Side-chain swaps in a minibinder for an FHA domain containing protein

The target is an FHA domain containing protein from Isosphaeraceae, possibly just one domain of it.

Target sequence: MALPAQSVARLVPLGRNPVSLPELPLRLPVNLVGRTHGCDLTLGFATISRRHCCFIHVNQDWLIRDLESRHGVYLNGQRVREAQLHHGDEVAIAQFLFRFERPEKGGS

Starting binder: SLRERAREVMRRFLRERAEEIIRQSRSHPLYDIEFLLEKAEPYLEVFYYFGISEEEVREVFERVKREVEASQ

Here is the predicted structure of the unmutated complex.
Amino acid sequence: MALPAQSVARLVPLGRNPVSLPELPLRLPVNLVGRTHGCDLTLGFATISRRHCCFIHVNQDWLIRDLESRHGVYLNGQRVREAQLHHGDEVAIAQFLFRFERPEKGGS
Amino acid sequence: SLRERAREVMRRFLRERAEEIIRQSRSHPLYDIEFLLEKAEPYLEVFYYFGISEEEVREVFERVKREVEASQ
């Protein structure tokens, strides 16, 4: 069920967040993010929807998918419904900012 | 497309999650599909978002339940 170590990614909180946040590991093929218990990654803030977004590992790529959240997800400042993620991308889940980090392996 | 590939990942995840839930629950003498779906509740709307219908989710649970029971 968990991904092999070489495929695991993480969300590293940026220093300009309004609160201190931990790193969020992306260890599963499907990682549900939301405010409620039962999500794989819980962000317990009012601006986070109950089921806000998910991160999906597909064919060695990482994808983010917004689940019709109230405040959305943003990739490098642009609101997206779904998008491919690359190492170093800035991801916002509502107002909370992270850098997406993964082991780099393909292309380079 | 990206959406179609994500749906396939979600279908695989559904099968794996169903098997996990079923194997963890089969010691209950009267478990049925409604009980199993209750255990899956956090993910049900996620499956629906990716176009996996309630009917398909139920069908997958029924099929995996039969397969797990037959493997004993």

Every structure and outcome here comes from computer prediction, and none from a laboratory measurement.

Q: Binder M10, in the first helix, rests against V30 on a target strand. How does M10→V compare with the starting design?

A: The mutant comes out ahead in the prediction and becomes the incumbent, the design to beat. V10 only grazes target V30 and I56, and binder E45 loses its salt bridge to target R51. These contacts do not explain the gain, though a compact side chain may fit here more easily than a long, flexible one.

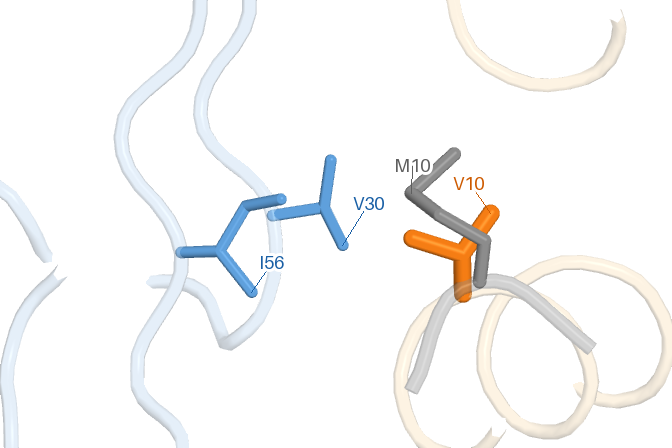
M10→V beside target V30 and I56, with the old side chain in gray, the new one in orange and target residues in blue. Only one of the repeated predictions is pictured each time, with dashes for its possible hydrogen bonds; the description keeps to bonds found in a majority of the models.

Q: Binder F13, about a helical turn further on, also lies against target V30. What does F13→Y do?

A: It falls far behind in the prediction and is dropped. The model cannot place this mutant on the target with confidence, so its contacts are unknown. Tyrosine adds only a hydroxyl, which may be too polar or too bulky for the site.

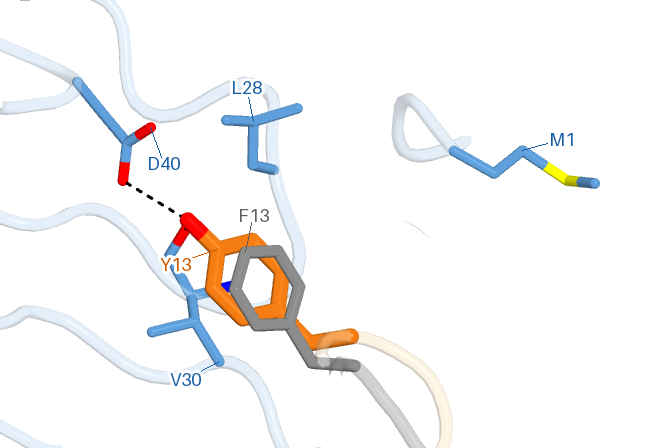
F13→Y with target M1, L28, V30 and D40.

Q: In the second helix, binder E41 forms a salt bridge with R51 on a target loop. How does E41→Y fare?

A: The prediction puts it ahead, and Y41 is carried forward. The tyrosine lies against R51, while binder Y49 gains contact with target R65. An aromatic ring can sit well along an arginine, but the benefit could be indirect and depend on neighbouring residues.

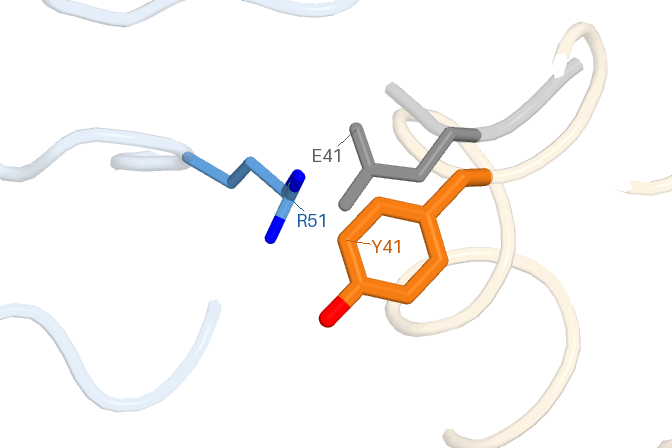
E41→Y with target R51.

Q: Binder F50, in the second helix, covers target strand residues I56, L63 and R65. What follows from F50→K?

A: This mutant comes out behind, and F50 stays. K50 finds no lasting partner on the target. Binder E45 and V46 gain backbone hydrogen bonds to R65, and binder Y49 bonds to target E82, but E45 leaves target R51 and Y49 leaves target L67. Lysine probably covers the hydrophobic patch poorly and brings an unwelcome positive charge near R65.

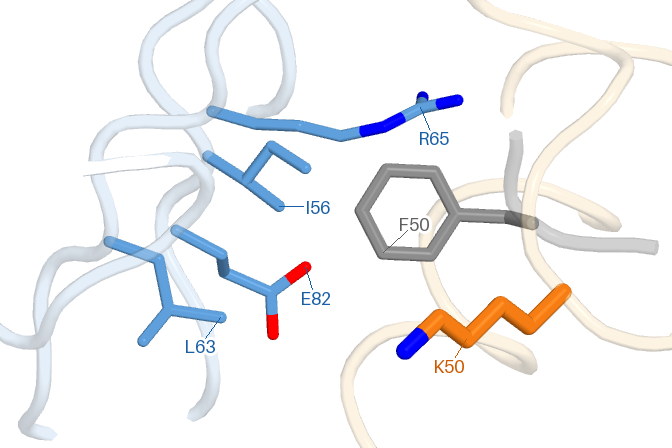
F50→K with target I56, L63, R65 and E82.

Q: Binder Y43, also in the second helix, touches target L32 and D40 and hydrogen-bonds to the aspartate. What is the effect of Y43→K?

A: The incumbent holds, with the mutant far behind in the prediction. K43 still touches L32 and forms a salt bridge with D40. Nearby packing shifts: binder V46 moves from target C54 to L32, and binder F50 loses target L63. A charge pair apparently cannot replace a broad, rigid ring here.

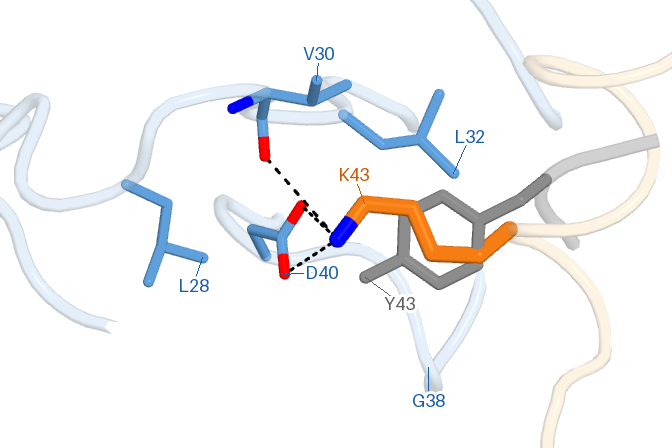
Y43→K with target L28, V30, L32, G38 and D40.

Q: At the start of the first helix, binder L2 nestles against target strand residues V58, L63 and Q84. Where does L2→K land?

A: It lands far behind and is discarded. K2 hydrogen-bonds to Q84 but gives up the leucine's packing, and binder F50 loses contact with L63. The likely cost is trading nonpolar cover on this patch for a charged side chain.

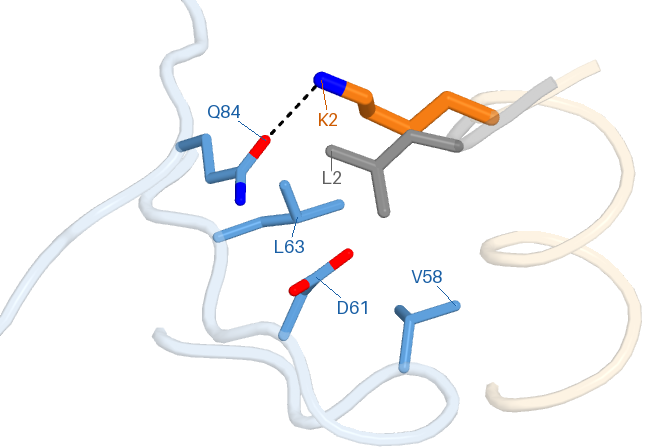
L2→K with target V58, D61, L63 and Q84.

Q: Binder E34, in the second helix, has no consistent contact with the target. How does E34→D compare?

A: The two are about level, so E34 remains. D34 is likewise out of contact, although binder F13 picks up target M1. Shortening an acid that lies outside the interface probably changes little.

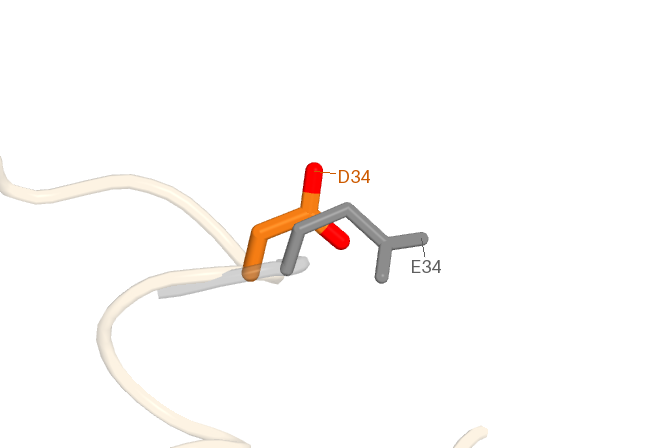
E34→D, with no target residue near enough to be drawn.

Q: Binder P42, within the second helix, touches G38 on a target loop. What happens with P42→I?

A: The mutant comes out ahead and takes over as incumbent. I42 keeps G38 and also reaches target L32, C39 and R51, while binder E45 gains target L67. The branched hydrophobic side chain seems to fill space between strand and loops that proline leaves open. Restoring a backbone NH may also steady the helix.

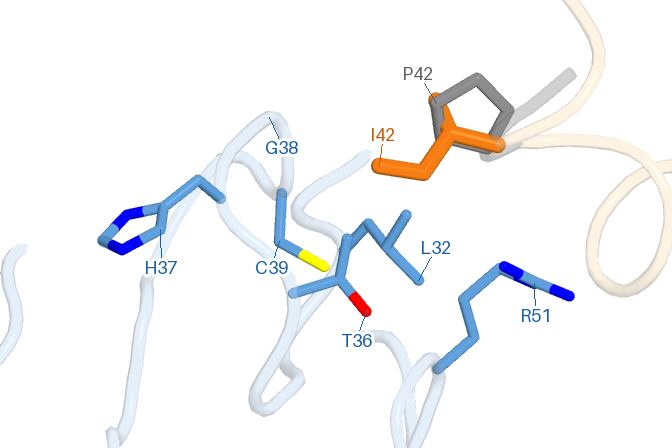
P42→I with target L32, T36, H37, G38, C39 and R51.

Q: Binder Y49, in the second helix, contacts target R65, L67 and E68, with a hydrogen bond to E68. What comes of Y49→A?

A: Alanine comes out ahead in the prediction and is kept. A49 touches only R65, so the contacts offer no explanation for the gain. Perhaps the large ring hinders the seating of the helix, or alanine helps through its preference for helical structure.

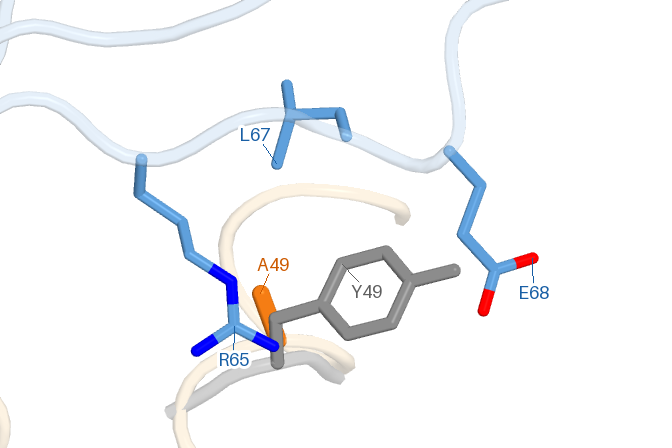
Y49→A with target R65, L67 and E68.

Q: Binder L2 still sits against target V58, L63 and Q84. How does L2→M fare?

A: It roughly ties with the incumbent, and leucine stays. M2 retains those partners and adds target D61, while binder V9 loses V58. Methionine probably supplies the nonpolar cover that the charged lysine does not.

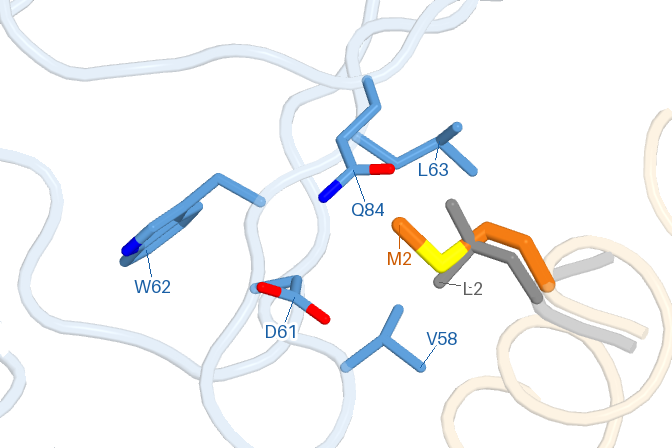
L2→M with target V58, D61, W62, L63 and Q84.

Q: Binder Y43 lies against target L32 and D40, hydrogen-bonding to the latter. What does Y43→F do?

A: The prediction places it behind, so tyrosine is retained. F43 keeps L32 but loses D40, and binder E45 loses target L67. Taken with the lysine mutant, this suggests that the site rewards both the ring and the hydroxyl that reaches D40.

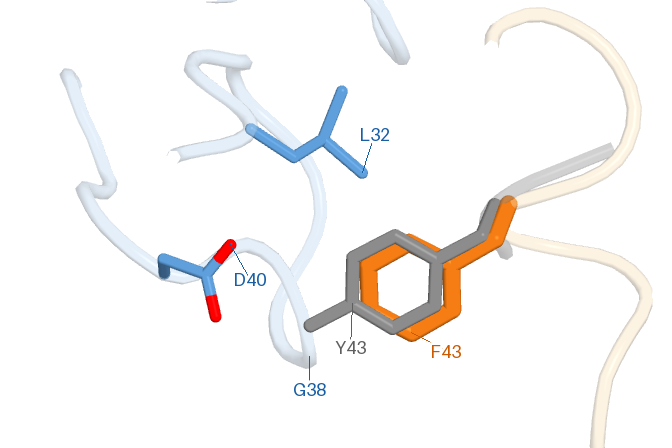
Y43→F with target L32, G38 and D40.

Q: In the current incumbent, binder Y41 only brushes target R51. What is the result of the reverse swap, Y41→E?

A: The mutant is about even with the incumbent, which keeps Y41. E41 also just brushes R51, without its former salt bridge. Tyrosine's earlier advantage seems to depend on context, perhaps fading now that binder I42 lies against that arginine.

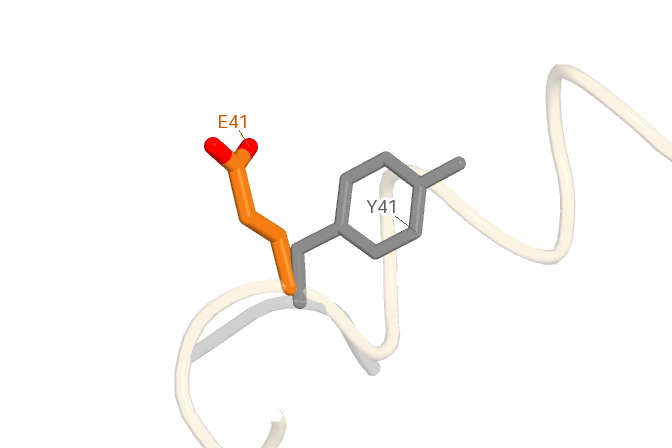
Y41→E, with no target residue close enough to appear.

Q: Binder L2 contacts target V58, L63 and Q84. Where does L2→I leave the design?

A: It stays at about the same level, and the swap is not adopted. I2 keeps V58 and Q84 but misses L63. Across the swaps at this position, an uncharged hydrophobic side chain appears to matter more than its exact shape.

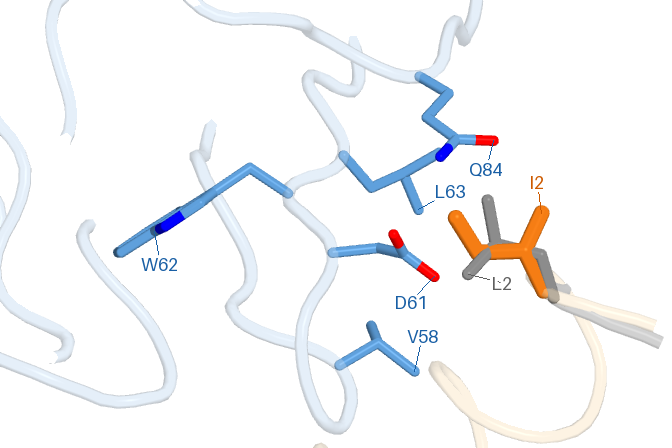
L2→I with target V58, D61, W62, L63 and Q84.

Q: Binder E20, in the first helix, makes glancing contact with M1 at the target's N-terminus. How does E20→I compare?

A: Neither pulls ahead, and E20 remains. I20 meets M1 just as lightly, probably too lightly for a hydrophobic side chain to add anything.

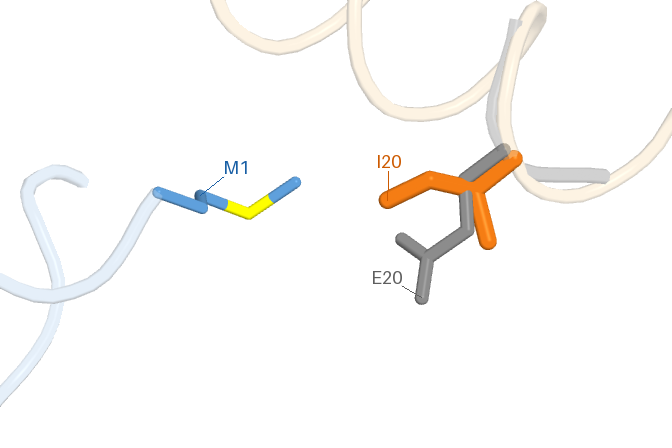
E20→I with target M1.

Q: With binder E20 still grazing target M1, what is the effect of E20→D?

A: The prediction is essentially unchanged, as is the incumbent. The shorter D20 has no regular contact with the target, which suggests that the touch on M1 from this position contributes little.

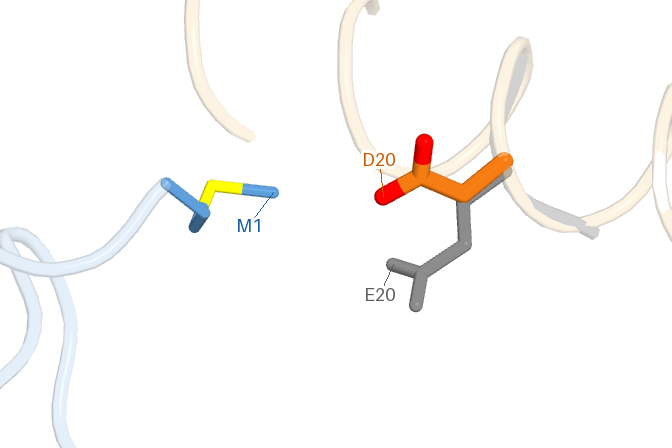
E20→D with target M1.

Q: Binder E16, a turn earlier in the same helix, also skims target M1. What follows from E16→D?

A: The mutant finishes about level and is not kept. D16 still skims M1, and binder R5 loses contact with target V58. This position, too, probably lies at a tolerant edge of the interface.

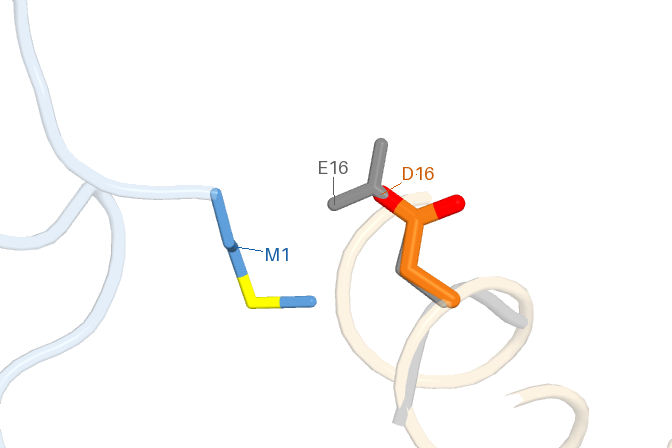
E16→D with target M1.

The best design overall carries M10→V, E41→Y, P42→I and Y49→A. It comes out far ahead of the starting binder in the prediction, and its interface is modelled with confidence.

Final binder: SLRERAREVVRRFLRERAEEIIRQSRSHPLYDIEFLLEKAYIYLEVFYAFGISEEEVREVFERVKREVEASQ

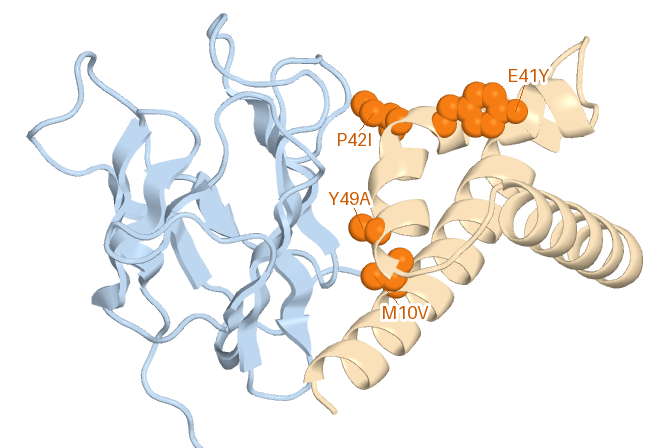
The whole final complex, with the target in pale blue, the binder in pale orange and the side chains that differ from the start as orange spheres.

The predictions favor a binder that covers the target's hydrophobic strand residues with nonpolar side chains. On the first helix, position 2 suits leucine, methionine or isoleucine against target V58 and Q84. Phenylalanine is preferred to tyrosine at 13, by target V30, and valine to methionine at 10. Binder V9 against target I56 and V58, and a salt bridge from binder R3 to target E82, also appear in the final model but are untested.

On the second helix, the predictions favor isoleucine at 42, between target L32 and the G38 loop, and tyrosine at 43, with its ring on L32 and its hydroxyl on D40. Phenylalanine suits 50, over target I56, L63 and R65, and alanine does better than tyrosine at 49. Binder E45 and V46 add untested contacts. Positions 16, 20 and 34 tolerate the swaps tried, and 41 accepts tyrosine or glutamate in the final setting.

The swaps to avoid, by these predictions, are lysine at 2, 43 or 50, adding a hydroxyl at 13 and removing the one at 43. Where a new hydrogen bond or salt bridge comes at the expense of well-placed hydrophobic packing, the predictions favor keeping the packing.